# Designing a minibinder for an Elapidae immunoglobulin V-set domain-containing protein

The target was an immunoglobulin V-set domain-containing protein from Elapidae.

Target sequence: QCYLLWVMKWAFEFSKLSVDHLITKSGENVTFKYWSNSDVAVNRMTWERVQPDCVDLIIQCADSEMPVYGSDYQNRVECISESSILLRDVTASDYGMYRFSYHKVNGENGTGWIKLTTNSNGKLKESI

Starting binder: SELLRRMRRRLRRMMFDPYDVLAGVGEEEAEQAQEGQRVRVPASPATKARLERMFLRMLRLQRAIQAVERAEAAQ

Here is the predicted structure of the unmutated complex.
């Protein structure tokens, strides 16, 4: 569930740090995807919801293995491929930071970040 | 122990700063995006350096906590 492990993973990817922004609205299903620049296949990918002092597993997708589901996401998430997932029925509580960690068949590891937001709420300060 | 509790509390509080920096990457660019769009924004070199300094401070504290844990477990 919620644990403080994200600090240990930062040291290895600072030179490639980027954030993928994904814009959506409440009630929709969203696809999170790792867009690799390489032909090397991903054999395992872990998807996590990240809050300041809490990291929750969403799902782990692996080639030829059953997915491992986070306890809070069991009925809302599925692996579309080894490198992509579907999160169903997004609500405002889902907006925020997400991390993925990939392992490729050649031994390469890495992480990436997704920020899930909406235009209509986060853009217009105060007026509503 | 009291020492470990204080060190762990300090580490937990330190985690909020790098989270805020990371969550702010690319906000201006994302404000112009439309629903369904994906916008990838690299962190600037200054932001990367800032995050790296914050991480190194947290890592030093985490290593100190582990050292105290090992010393107390040996008793």
């Amino acid at each position: 569930q919620c644990y403080l492990l994200w600090v240990m993973k930062w040291a290895f990817e600072f030179s490639k740090l980027s954030v993928d922004h994904l814009i959506t609205k409440s009630g929709e299903n969203v696809t999170f995807k790792y867009w690799s620049n390489s032909d090397v296949a991903v054999n395992r990918m872990t998807w996590e919801r990240v809050q300041p002092d809490c990291v929750d597993l969403i799902i782990q997708c692996a080639d030829s293995e059953m997915p491992v589901y986070g306890s809070d996401y069991q009925n809302r998430v599925e692996c579309i491929s080894e490198s992509s997932i579907l999160l169903r029925d997004v609500t405002a509580s889902d907006y925020g930071m997400y991390r993925f960690s990939y392992h490729k068949v050649n031994g390469e590891n890495g992480t990436g970040w997704i920020k899930l937001t909406t235009n209509s709420n986060g853009k217009l300060k105060e007026s509503i | 122990s009291e020492l470990l509790r204080r060190m762990r509390r300090r580490l937990r509080r330190m985690m909020f700063d790098p989270y805020d920096v990371l969550a702010g990457v690319g906000e201006e660019e994302a404000e112009q995006a439309q629903e369904g769009q994906r916008v990838r924004v690299p962190a600037s070199p200054a932001t990367k350096a800032r995050l790296e300094r914050m991480f190194l401070r947290m890592l030093r504290l985490q290593r100190a906590i582990q050292a105290v844990e090992r010393a107390e477990a040996a008793q």

All structures and binding effects here were computed, and none was measured.

## The central hydrophobic patch and neighbouring strand

The first design combined G26N, A33M and P42F. Binder Ala33 had rested against target Ile23, while Gly26 grazed target His21 and Pro42 grazed target Leu17 and Ser18. Once these were in the sequence, predicted affinity was far lower. No reliable complex emerged, so crowding by the larger side chains was only a guess.

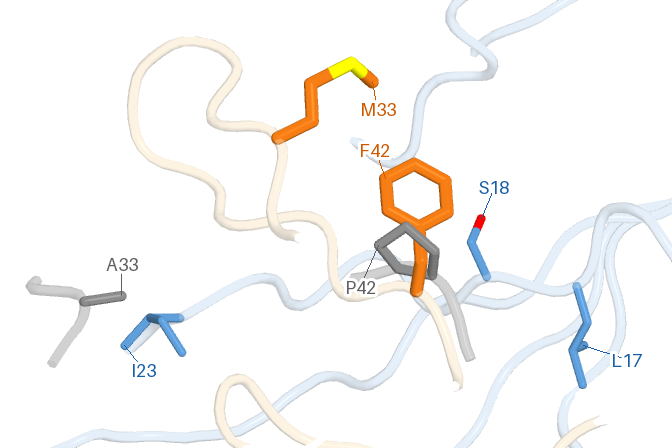
A33M and P42F overlaid on the earlier pose near target Leu17, Ser18 and Ile23, with old side chains gray, new ones orange and target residues blue. In every panel, a dashed line is a polar contact in that particular model; the description keeps to bonds found in a majority of the models.

Next came L22E and V39I. Binder Leu22 had nestled among target Trp10, Leu17, Met97 and Trp113, and Val39 shared a backbone hydrogen bond with target His21. Checked in silico, the pair looked like a major downgrade. The binder had no convincing placement, plausibly because burying a carboxylate among hydrophobic groups is costly.

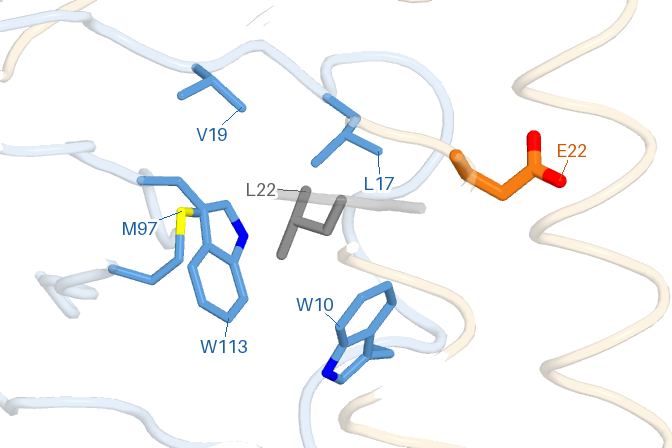
L22E overlaid on the earlier pose among target Trp10, Leu17, Val19, Met97 and Trp113.

V25L and V41I enlarged two binder valines. Val25 had touched target Val19 and hydrogen-bonded through its backbone to His21, while Val41 paired with the target's Val19 backbone. Relative to the current lead, the modelled interaction was about as strong. Those contacts survived and Ile41 reached target His21, but binder Leu22 lost target Met97, perhaps cancelling the gain. Neither substitution was kept.

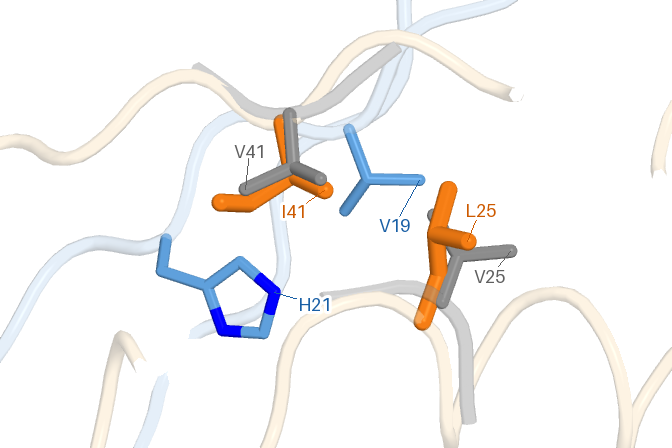
V25L and V41I beside target Val19 and His21.

P18R, L22I and G26L changed the binder's central leucine and two light contacts, Pro18 with target Trp10 and Gly26 with target His21. With these in place, expected affinity fell steeply. No dependable binding geometry was found. Isoleucine branches nearer the backbone than leucine and may have fitted poorly, though either companion could have been responsible.

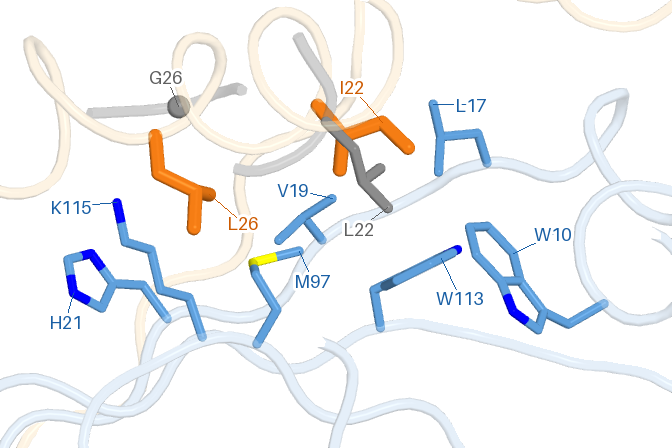
L22I and G26L with target Trp10, Leu17, His21, Met97 and Trp113.

L22E appeared again, with Y19L and E31D. Binder Tyr19 had covered target Val50, Gln51, Pro52 and Met97, adjoining the leucine's patch, whereas Glu31 had no steady partner. The computational check suggested a large downgrade. The complex was too uncertain to read, but losing an aromatic ring while adding a charge probably disrupted the hydrophobic face.

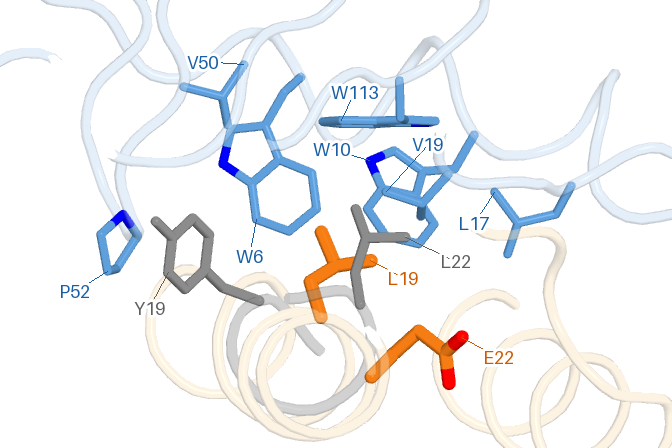
Y19L and L22E overlaid on the earlier pose near target Trp10, Leu17, Val50, Pro52 and Trp113.

L22F put a ring in the same patch, and R40Q replaced the binder arginine that formed a salt bridge with target Asp20. Against the current lead, predicted binding was much weaker. Without a trustworthy structure, I could not separate an oversized side chain from a lost charge pair.

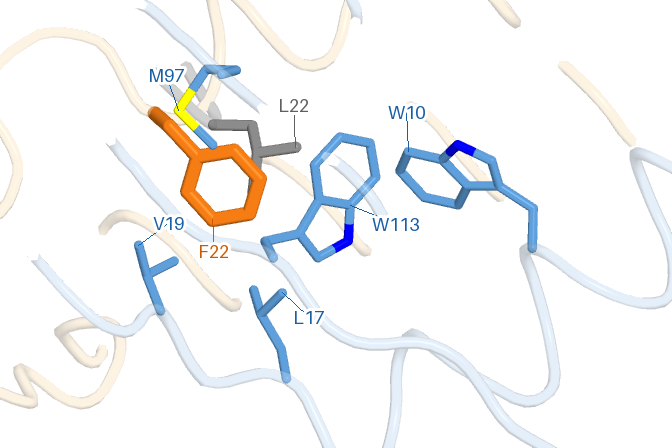
L22F among target Trp10, Leu17, Val19, Met97 and Trp113.

## The aromatic surface and the loop contacts

M15Q, A43I and M58H came together. Binder Met15 had contacted target Leu4, Trp6 and Val7, Met58 brushed the latter two, and Ala43 lay against target Leu17 with a backbone hydrogen bond. Once all were introduced, computed affinity dropped sharply. The binder found no clear seat. Added polarity at 15 or bulk at 43 might have explained it.

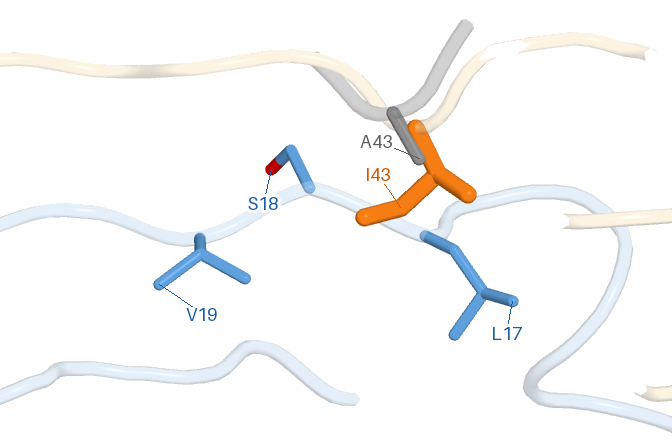
A43I beside target Leu17, Ser18 and Val19.

P18F was paired with V39I. Binder Pro18 had only skimmed target Trp10, and Val39 held target His21 through the backbone. In silico, this looked like an upgrade, and it became the current lead. Phe18 met target Trp6, Phe12 and Phe14, Ile39 added packing against target His21, and binder Lys48 gained contact with target Phe14 and Ser15. Filling an aromatic cluster seemed a reasonable explanation, although neither substitution was tested alone.

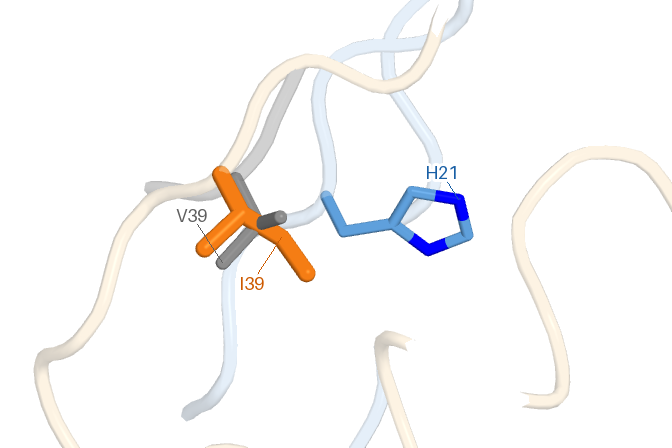
V39I next to target His21.

Y19F, K48Q and F55L followed. Binder Tyr19 had lain over the target's Val50 to Pro52 stretch and Met97, Lys48 against target Phe14 and Ser15, and Phe55 against target Val7, Phe12 and Phe14. Relative to the new lead, the predicted interaction was weaker. Phe19 kept its partners, Gln48 added a hydrogen bond to the target's Leu17 backbone but lost packing with Ser15, and Leu55 traded target Val7 and Phe12 for Trp10 and Ala11. Losing the ring at 55 may have mattered.

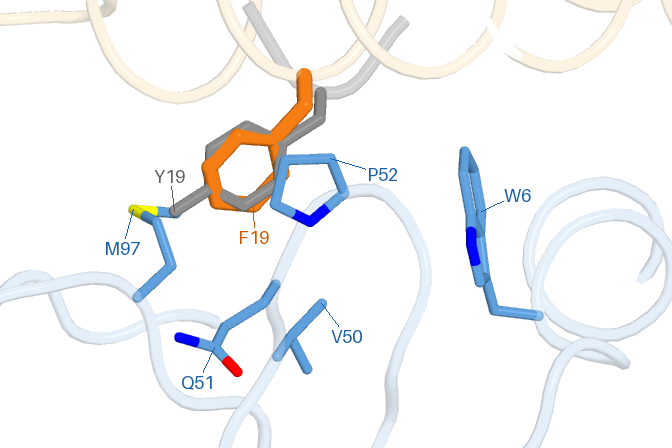
Y19F with target Trp6, Val50, Gln51, Pro52 and Met97.

Another design carried L11I, V25A and E35D. Binder Leu11 had grazed target Leu5 and Met8, Val25 leaned on target Val19, and Glu35 formed a salt bridge with target Lys25 near Glu28. With these substitutions, affinity was predicted to be far lower. Asp35 kept the bridge and gained a hydrogen bond to target Asn119, but Ile11 had no steady contact and Ala25 lost target Val19. The missing hydrophobic contacts possibly outweighed the gains.

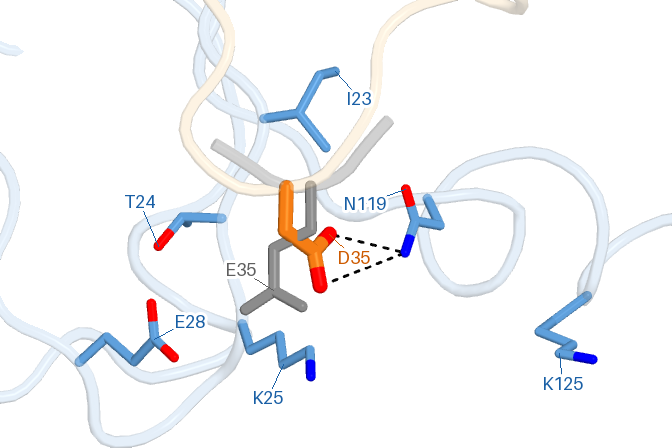
E35D near target Lys25, Glu28 and Asn119.

L22N came with the reversion I39V. Binder Leu22 had been touching target Leu17, Met97 and Trp113, and Ile39 target His21. Checked computationally, this looked like a severe downgrade. Asn22 made only glancing contacts, and Val39 retained just its backbone bond. A small amide was probably a poor match for the greasy patch.

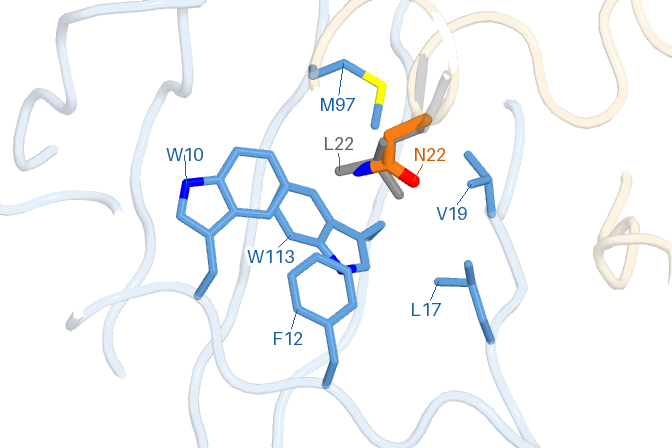
L22N among target Trp10, Leu17, Val19, Met97 and Trp113.

## The polar rim and the helix faces

E35Q and Q62R altered the binder's contacts with target Lys25 and Met8, respectively. Compared with the current lead, modelled binding was neither clearly stronger nor weaker, and the pair was dropped. Gln35 hydrogen-bonded to the target's Thr24 backbone, Arg62 had no stable partner, and binder Phe55 lost target Phe12. Removing the charge at 35 may have surrendered attraction to target Lys25 while easing repulsion from Glu28.

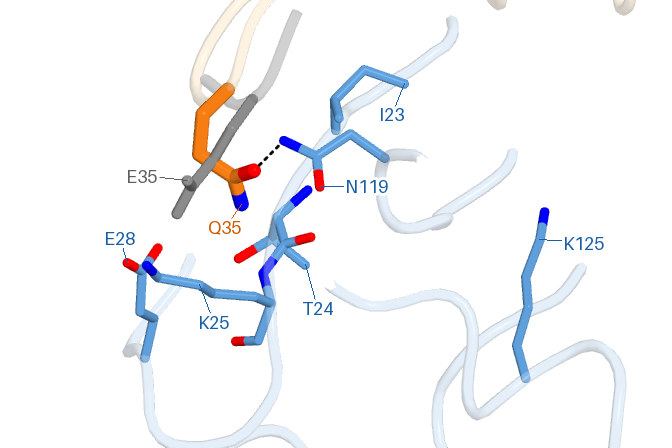
E35Q near target Thr24, Lys25 and Glu28.

A23K, R38D and Q62I replaced binder residues that had touched target Met97, Trp35 and Met8, in that order. Once they were in, expected affinity was lower. Lys23 added packing with target Lys115 and Ile62 with target Val7, while Asp38 touched the target's Leu22 and sat close to its Asp20. Repulsion between the two carboxylates was a plausible cost.

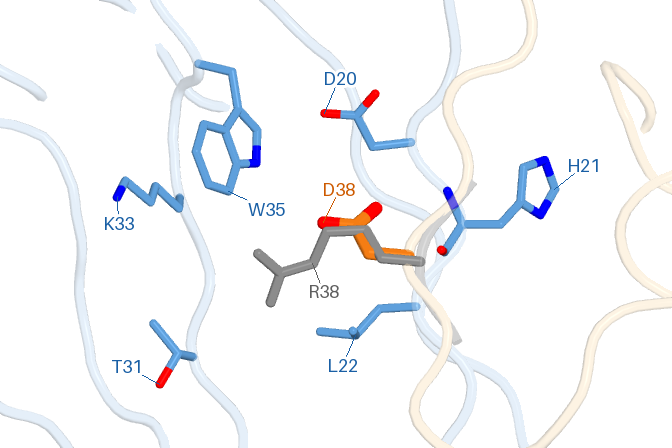
R38D near target Asp20, Leu22, Lys33 and Trp35.

E52L and F55Y changed two binder residues flanking target Phe14, with Phe55 also touching target Val7 and Phe12. In silico it looked like a wash, so the lead stood. Both still met Phe14, and Tyr55 kept Val7 but lost Phe12. Binder Phe18 and Tyr19 picked up target Val7 and Trp6, respectively, suggesting that packing had merely been redistributed.

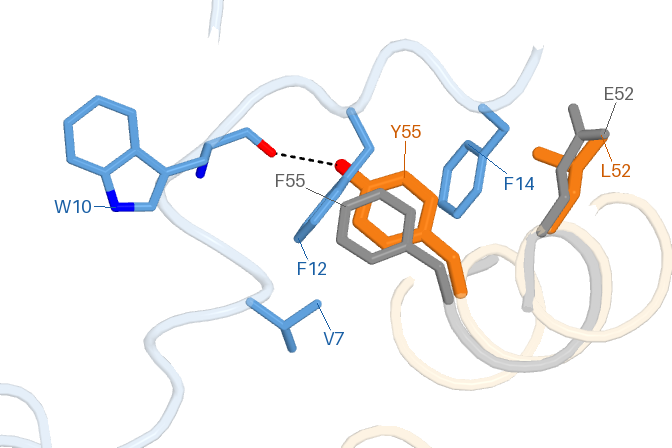
E52L and F55Y with target Val7, Trp10, Phe12 and Phe14.

Then came A23V, G26R and E35Y. Binder Ala23 had touched target Met97 and bonded through its backbone to Lys115, Gly26 skimmed target His21, and Glu35 paired with target Lys25. Relative to the current lead, the computed interaction was far weaker. No credible arrangement emerged, leaving no contacts to explain the loss.

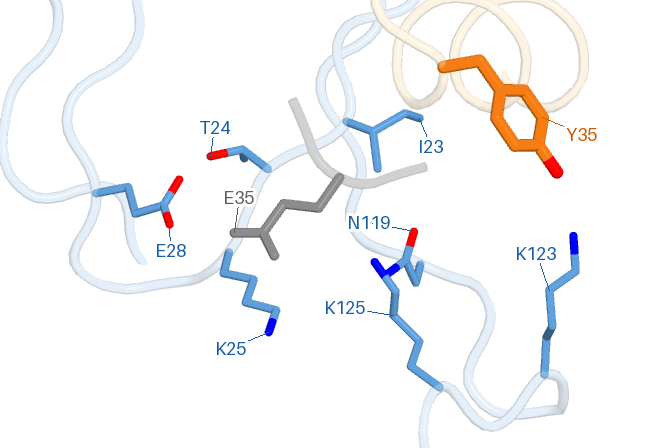
E35Y overlaid on the earlier pose near target Thr24, Lys25 and Glu28.

P42E and Q62E placed acids where binder Pro42 had brushed target Leu17 and Ser18 and Gln62 had touched target Met8. With both present, predicted affinity was essentially unchanged, and the design was set aside. Glu42 made only faint contacts and Glu62 no lasting ones, hinting that neither position bore much load.

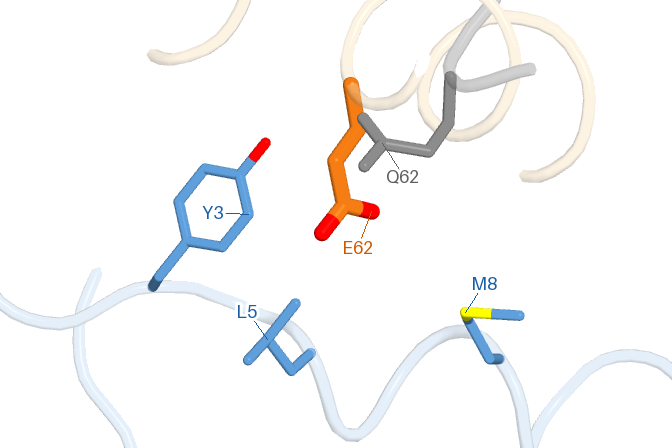
Q62E near target Tyr3, Leu5 and Met8.

F16W, F18L and A43L were tried together. Binder Phe16 had contacted target Pro52 and Asp53, Phe18 the target's aromatic cluster, and Ala43 target Leu17. The calculation pointed to a big downgrade. Trp16 lost target Asp53, Leu18 reached target Trp6 and Trp10 but neither phenylalanine, and Leu43 lost the backbone bond to target Leu17. Any of these could have contributed.

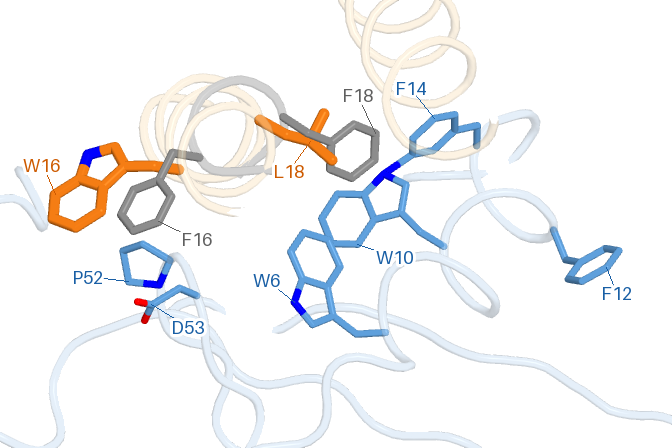
F16W and F18L with target Trp6, Trp10, Phe12, Phe14, Pro52 and Asp53.

R38Q, P42E and F55H changed binder Arg38, against target Trp35; Pro42, near target Leu17 and Ser18; and Phe55, against target Val7, Phe12 and Phe14. Relative to the current lead, the predicted interaction was stronger, and all three were kept. Gln38 hydrogen-bonded to target Asp20 and the Lys33 backbone, and His55 preserved the ring contacts while bonding to the target's Val7 backbone. Binder Arg40 gained target Trp35, although binder Ala33 and Gln37 let go of target Ile23. Glu42 remained peripheral, so the new hydrogen bonds seemed the likelier cause, though none was isolated.

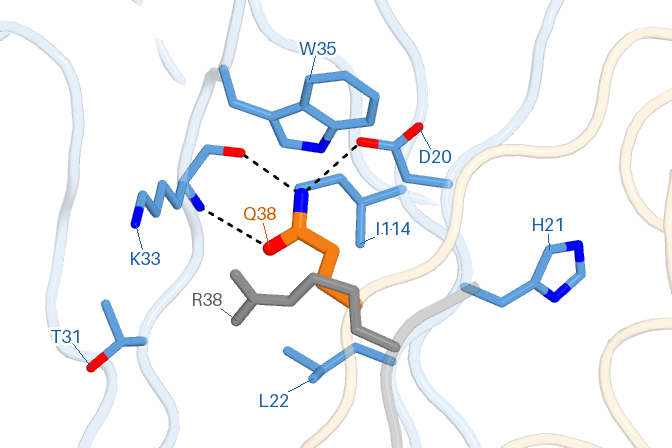
R38Q near target Asp20, Lys33 and Trp35.

## The interface as a whole

The best design carried P18F, R38Q, V39I, P42E and F55H. It was predicted to bind far better than the start, with a confidently modelled interface.

Final binder: SELLRRMRRRLRRMMFDFYDVLAGVGEEEAEQAQEGQQIRVEASPATKARLERMHLRMLRLQRAIQAVERAEAAQ

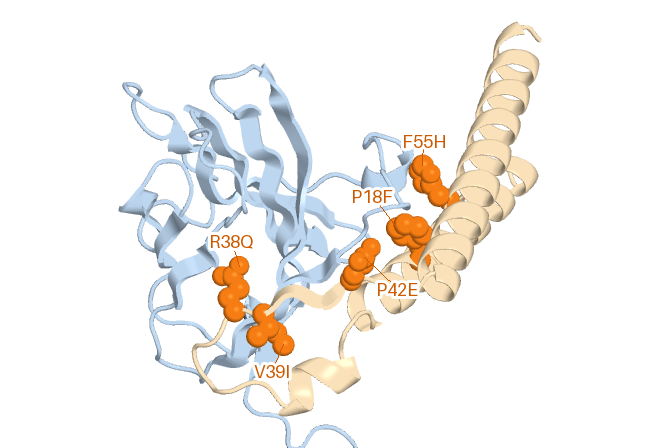
The final complex, with the target pale blue, the binder pale orange and side chains that differ from the start as orange spheres.

The predictions favored a hydrophobic binder face, with leucine at 22 against target Leu17, Met97 and Trp113, phenylalanine at 18 among target Trp6, Phe12 and Phe14, and valine or leucine at 25 over target Val19. Binder Met15, Phe16 and Tyr19 extended that face, while the backbone at 39, 41 and 43 paired with target His21, Val19 and Leu17.

Around this core, the favored binder had a neutral hydrogen-bonding side chain at 38, a ring able to hydrogen-bond at 55, and arginines at 12 and 40 opposite target Asp53 and Asp20. Binder positions 52 and 62 appeared tolerant, and 42 accepted glutamate.

The models argued against replacing binder Leu22, enlarging Gly26 or Ala43, shrinking Val25, or putting an acid at 38 beside target Asp20. Each of those warnings came from designs with several substitutions, so the recurring patterns at 22 and 26 deserved the most weight.